Researcher: The target is the glycine cleavage system H protein from Digenea.

Target sequence: MIGILQQQISLVSNRFRVFSDTIRKASILYYTQKHEWIKSDGKSGTVGISEYAEQKLGDIVYVELPNQGDTIKAKEQCGVIESVKAVSEIYSPASGTVTELNSTLESNSGIINKSPLDKGWLFKMNLSDPRELEHLMTEEKYKAFLESES

Starting binder: DSFFELVERILNELIRRFEEFRDLFIKIRELVRESHRLVREAEGDPRRQRKLMKKFPYRLIRYLEIILRRSDDEELREAIRNFIRIVKREL

Structure prediction before any mutation:
Amino acid sequence: MIGILQQQISLVSNRFRVFSDTIRKASILYYTQKHEWIKSDGKSGTVGISEYAEQKLGDIVYVELPNQGDTIKAKEQCGVIESVKAVSEIYSPASGTVTELNSTLESNSGIINKSPLDKGWLFKMNLSDPRELEHLMTEEKYKAFLESES
Amino acid sequence: DSFFELVERILNELIRRFEEFRDLFIKIRELVRESHRLVREAEGDPRRQRKLMKKFPYRLIRYLEIILRRSDDEELREAIRNFIRIVKREL
């Protein structure tokens, strides 16, 4: 009886810890009108370009990213993305400090075309003003925005 | 200097020999010339020169891989494979 109870307590405790960690670390996906996304838990964020943006650009050949440690502001140009047919500026969705670059992009920029929302992220940052996210679009609003622009 | 000159010579041959993708090869040649200029302008900044010299071959290979994927001309495909091989030696 004691061993069964300890096993049940362990299983419940583990499931609660996982559930609690997921809630506290849950990230929300936001979009800009310039087709960048940021996925953020309010303290840090991962930045990329939307599926709509990569489809409009076509085959991506080169990306210029900010440097790790750079301080950037919301709506500031922080990079450049080049495709076979076009060059586009990248604007930061939020203000803060760049913490990590996607090292894969130097040798495999095409991953942005294949996996724009997952493996094709551009850089990570710590947010200096998380309230800026309140002005960005959720996925549902972004989809409506794309329909109104077509 | 000798890498950029070799790459430009190969591009000139591709432009002469192959009508398919000619406009794209011309665009890539202009990118080679611009990249060469930037590397020369970074003389005296070895860290910047090394960064530019590392990034440009990957950018070039990406263009070549896209052309290879899009081409059905086996003569062109073989030429592109050889060009990629040459560029990879500089990595």

Modeller: All the structures and binding effects here are computed predictions, with no measurement behind them.

Researcher: What does R59→I do, in the binder's third helix?

Modeller: Predicted binding is greatly reduced. The arginine lies against target Y62 and forms a salt bridge with target E82, whereas the isoleucine variant has no reliable placement on the target. A short, nonpolar side chain cannot pair with a carboxylate, which probably contributes.

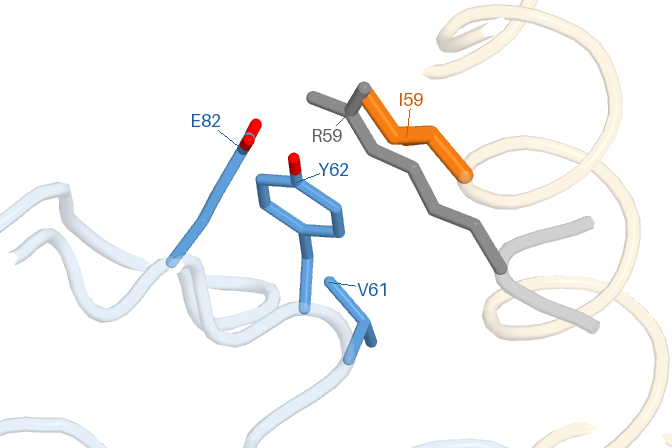
Binder R59→I, with the old side chain in gray, the new one in orange and target V61, Y62 and E82 in blue. Here and below, any dashes link polar atoms that lie close in one sampled model; the text goes by what most predictions agree on, which may be fewer bonds.

Researcher: And P57→I, in the same helix?

Modeller: Predicted affinity increases, and this variant becomes the current lead. Neither residue makes a lasting contact with the target, so the contacts don't explain the gain. Proline lacks the backbone NH used in helical hydrogen bonds, and replacing it may steady the helix.

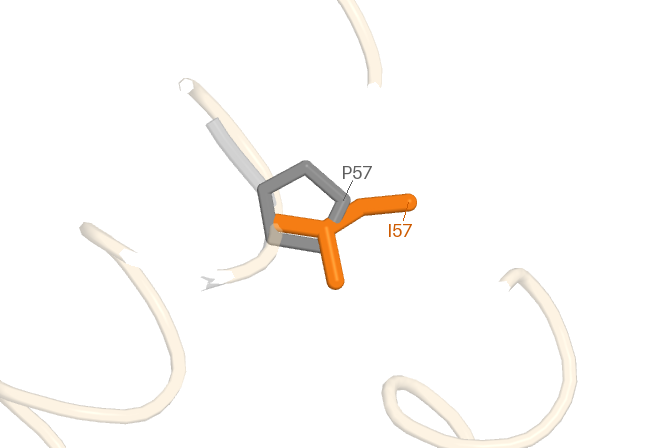
Binder P57→I, with no target residue near enough to draw.

Researcher: What about K55→P together with R62→K, both in helix 3?

Modeller: The pair is computed to be strongly unfavorable. Binder K55 has a salt bridge with target E64, while proline only grazes target Y62 and E106. Lysine at binder position 62 still rests against target V61 but lacks the arginine's hydrogen bond to the backbone of target I60. Proline within a helix is a plausible cause, though the two effects aren't separated.

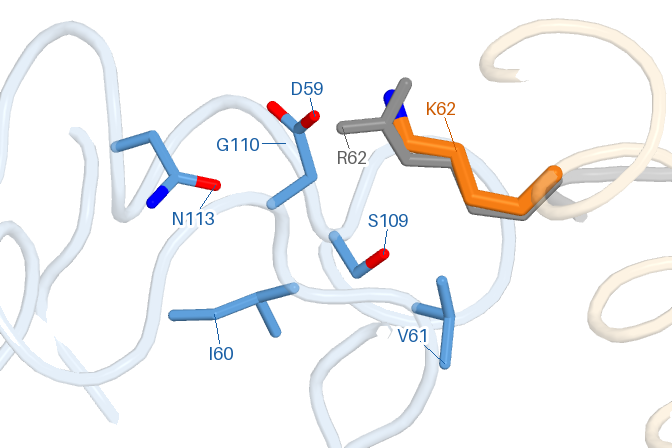
Binder R62→K, with target residues including D59, I60 and V61.

Researcher: How does the binder respond to R59→W?

Modeller: That is predicted to impair binding severely, and no dependable bound arrangement emerges. Tryptophan could in principle stack against target Y62, but it is bulky and offers target E82 no positive charge. Aromatic surface seems a poor substitute for what arginine supplies.

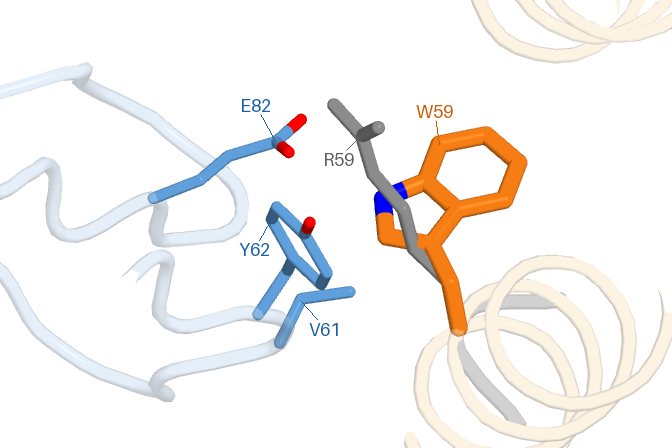
Binder R59→W, overlaid on the earlier design's pose beside target V61, Y62 and E82.

Researcher: What happens with I66→L, further along helix 3?

Modeller: Predicted affinity decreases sharply. Isoleucine touches both D59 and V84 on the target, and leucine keeps only D59. The two are isomers, so shape is the likely issue: branching next to the backbone may put nonpolar surface where V84 can meet it.

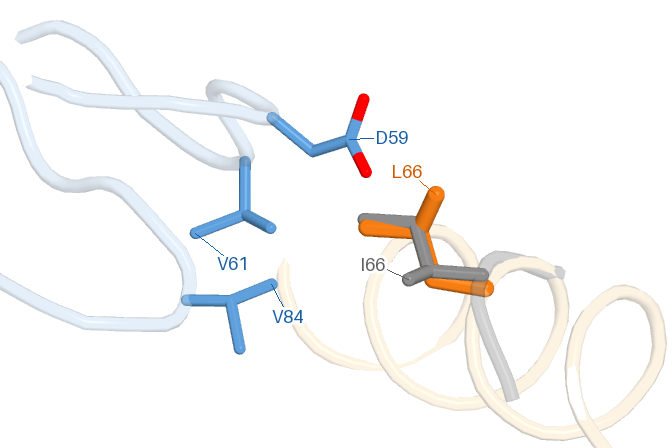
Binder I66→L beside target D59, V61 and V84.

Researcher: And R62→G combined with I66→V, in that helix?

Modeller: Predicted binding is improved, so both join P57→I in the current lead. Valine, branched like isoleucine, keeps the contacts with target D59 and V84. Glycine gives up the hydrogen bond to target I60 and hardly reaches target V61, but binder Y58 now lies against target Y62, and binder Y63 against target E82. Smaller side chains may let the helix settle more snugly, although neither mutation can be credited alone.

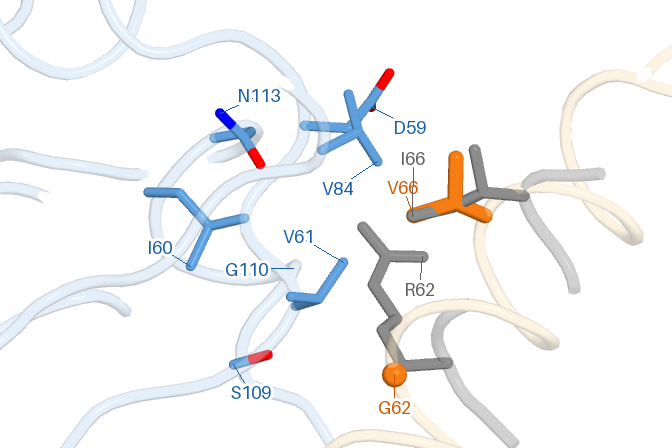
Binder R62→G and I66→V, with target residues including D59, I60, V61 and V84.

Researcher: What does E13→D do in the binder's first helix?

Modeller: Predicted binding is essentially unchanged, and the current lead keeps E13. The side chain shortens while staying acidic, and neither version has a stable contact with the target.

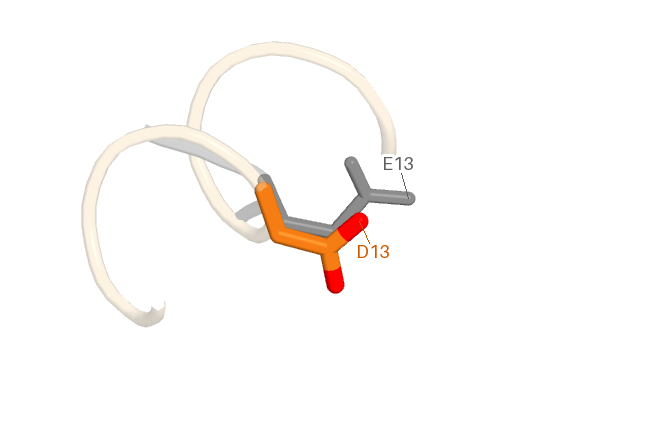
Binder E13→D, with no target residue within drawing range.

Researcher: How about I28→V, in helix 2?

Modeller: It is about level by the score and isn't carried forward. Neither residue engages the target consistently, and the binder appears to tolerate one carbon less here.

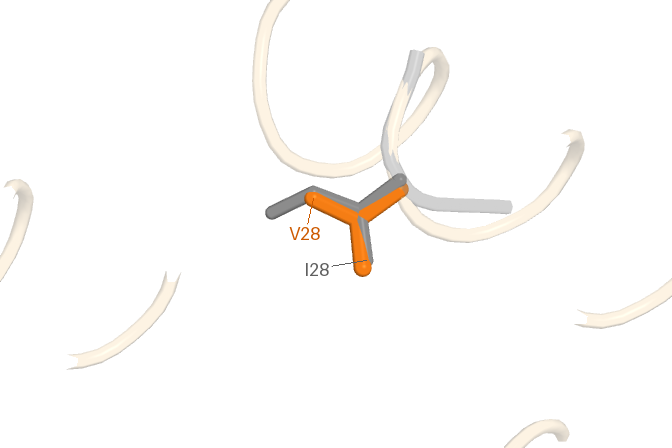
Binder I28→V, with no target residue close enough to appear.

Researcher: Suppose helix 3 takes both K55→S and R69→Q?

Modeller: That variant is far inferior by the score. Serine hydrogen bonds to target Y62, replacing a lysine that both leans on that ring and pairs with target E64. Glutamine loses the salt bridge from binder R69 to target D59 and finds no steady partner. Removing two positive charges opposite an acidic surface is the likely cost, in unknown shares.

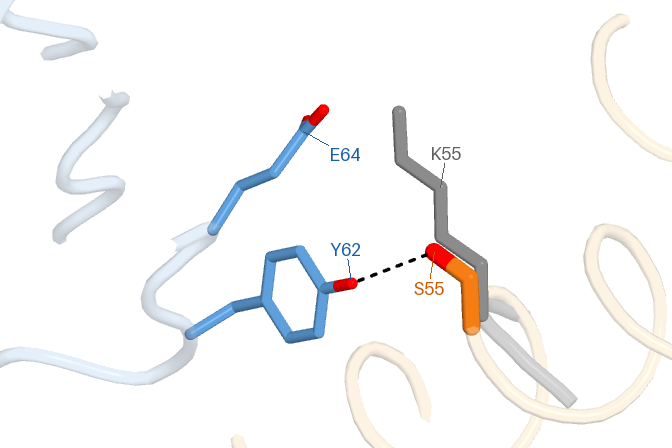
Binder K55→S beside target Y62 and E64.

Researcher: And if R69→Q comes with K27→S, in helix 2?

Modeller: Predicted binding is reduced. Binder K27 donates a hydrogen bond to the backbone of target V84, which serine seems too short to reach. Binder Q69 merely brushes target D59, where arginine forms a salt bridge. Either loss could matter, since neither mutation appears alone.

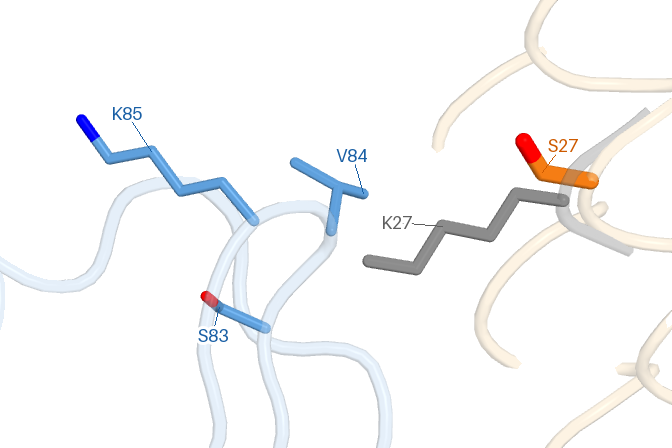
Binder K27→S beside target S83, V84 and K85.

Researcher: What is the result of R59→Y in the binder?

Modeller: It is computed to be highly unfavorable. Tyrosine touches target Y62 and E82 and hydrogen bonds to E82, but the salt bridge is gone. Binder Y63 also loses its hydrogen bond and packing with E82, and binder K54 loses its salt bridge to target E106. The new ring may compete with Y63 and shift its neighbors.

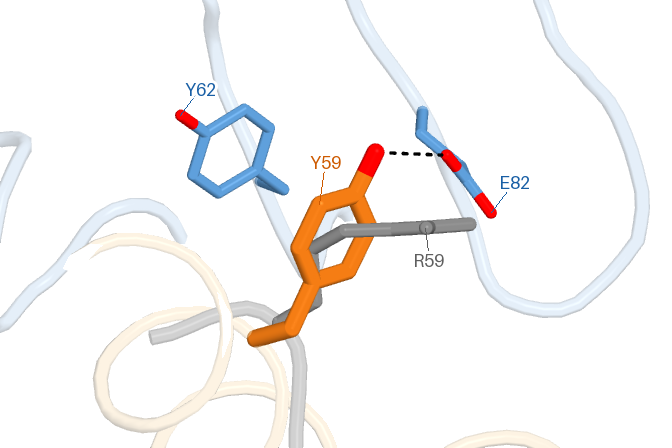
Binder R59→Y beside target Y62 and E82.

Researcher: What about K54→Y with G62→M, both in helix 3?

Modeller: There is a large decrease in predicted affinity. Tyrosine trades the lysine's salt bridge with target E106 for a glancing touch. Methionine makes fuller contact with target V61 than glycine does, yet binder Y58 comes away from target Y62. The lost charge, the added bulk or both could be responsible.

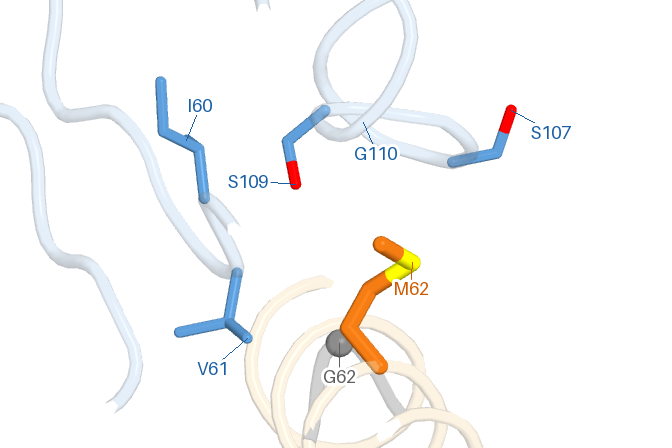
Binder G62→M beside target I60, V61, S107, S109 and G110.

Researcher: How does I80→L fare, in the binder's fourth helix?

Modeller: It is computed to be roughly neutral, so the current lead stands. Neither isomer is in sustained contact with the target, which may be why this swap matters so much less than at binder position 66.

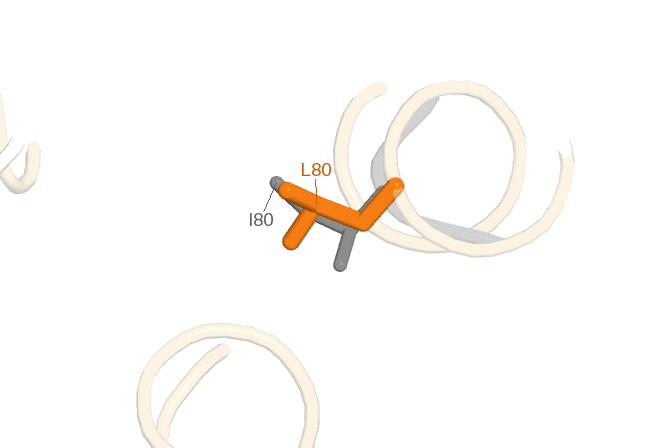
Binder I80→L, with no target residue near enough to show.

Researcher: And E30→D, in helix 2?

Modeller: Predicted affinity stays about the same, and the binder retains E30. The negative charge is preserved, and neither side chain has a regular partner on the target.

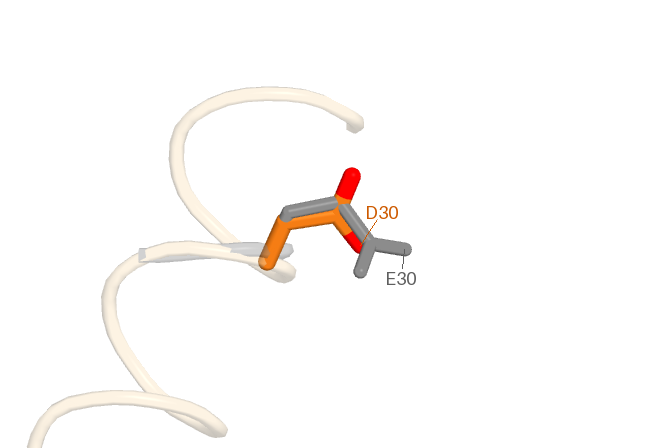
Binder E30→D, with no target residue close enough to draw.

Researcher: What does R59→H do to the binder?

Modeller: It is predicted to impair binding, though less drastically than the other replacements here. Histidine stays against target Y62 and hydrogen bonds to target E82, while binder Y58 loses its contact with Y62. Being shorter and mostly neutral, histidine probably replaces the arginine's salt bridge only in part.

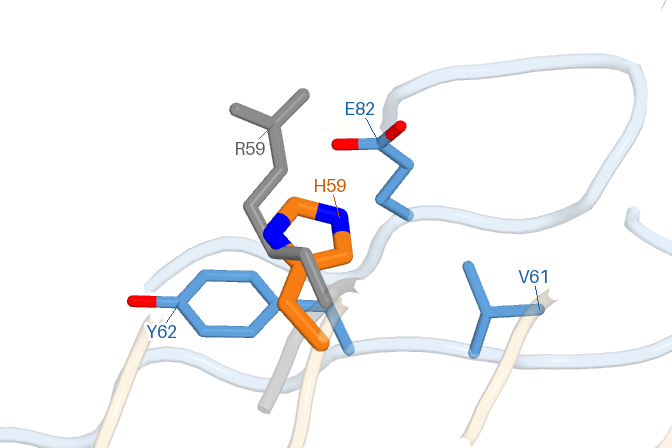
Binder R59→H beside target V61, Y62 and E82.

Researcher: What about Y63→R, one turn along helix 3?

Modeller: Predicted binding is much reduced. The tyrosine lies across target V61, E82 and V84 and hydrogen bonds to E82. Arginine keeps V61 and forms a salt bridge with E82, but leaves V84. Binder K27 also loses its hydrogen bond to target V84, and binder R69 its salt bridge to target D59. A new charge pair apparently cannot make up for the ring's fit.

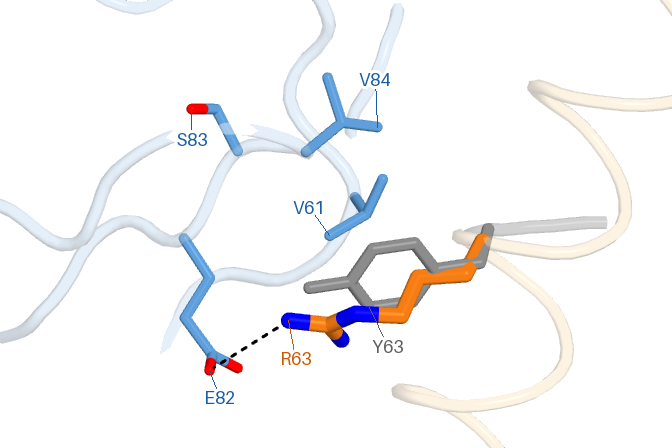
Binder Y63→R beside target V61, E82, S83 and V84.

Researcher: And Y63→K at the same position?

Modeller: Predicted affinity decreases steeply, and the variant cannot be placed on the target with any certainty. That leaves no new contacts to interpret, but a flexible lysine presumably lacks the broad surface that tyrosine presents to the target's two valines.

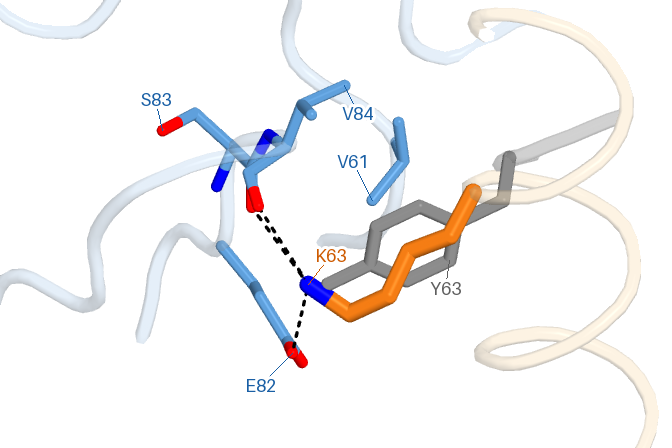
Binder Y63→K beside target V61, E82, S83 and V84.

Researcher: Which design comes out best overall?

Modeller: The one carrying P57→I, R62→G and I66→V. It is far superior to the starting binder by the score, and its interface is predicted with confidence.

Final binder: DSFFELVERILNELIRRFEEFRDLFIKIRELVRESHRLVREAEGDPRRQRKLMKKFIYRLIGYLEVILRRSDDEELREAIRNFIRIVKREL

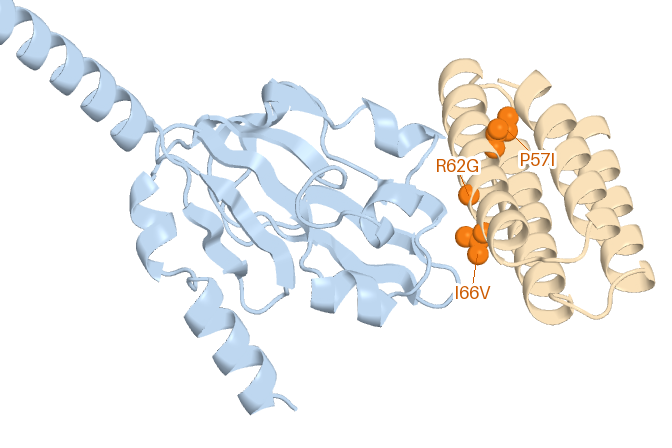
The whole final complex, with the target in pale blue, the binder in pale orange and the side chains that differ from the start as orange spheres.

Researcher: So what does this target want from a binder?

Modeller: The predictions favor a helix that combines close packing on the target's V61, Y62 and V84 with positive charges opposite its acidic residues. The clearest preferences come from single mutations in the binder. Position 59 favors arginine, spanning target Y62 and E82. Position 63 favors tyrosine, covering both valines while hydrogen bonding to E82. Position 66 suits a beta-branched residue, valine or isoleucine, against target V84.

Around these, binder K54 pairs with target E106, binder K55 with target E64, and binder R69 and R70 with target D59. Binder Y58 rests on target Y62 and E106, and binder K27 reaches the backbone of target V84. Support for these is less direct, because K27, K54, K55 and R69 change only in double mutations, and Y58 and R70 never change.

The predictions also favor keeping proline out of helix 3 and, more tentatively, keeping binder position 62 small. They argue against trading salt bridges for neutral contacts, putting leucine at binder position 66, or replacing binder Y63 with a flexible positive side chain. Conservative swaps away from the interface make little computed difference.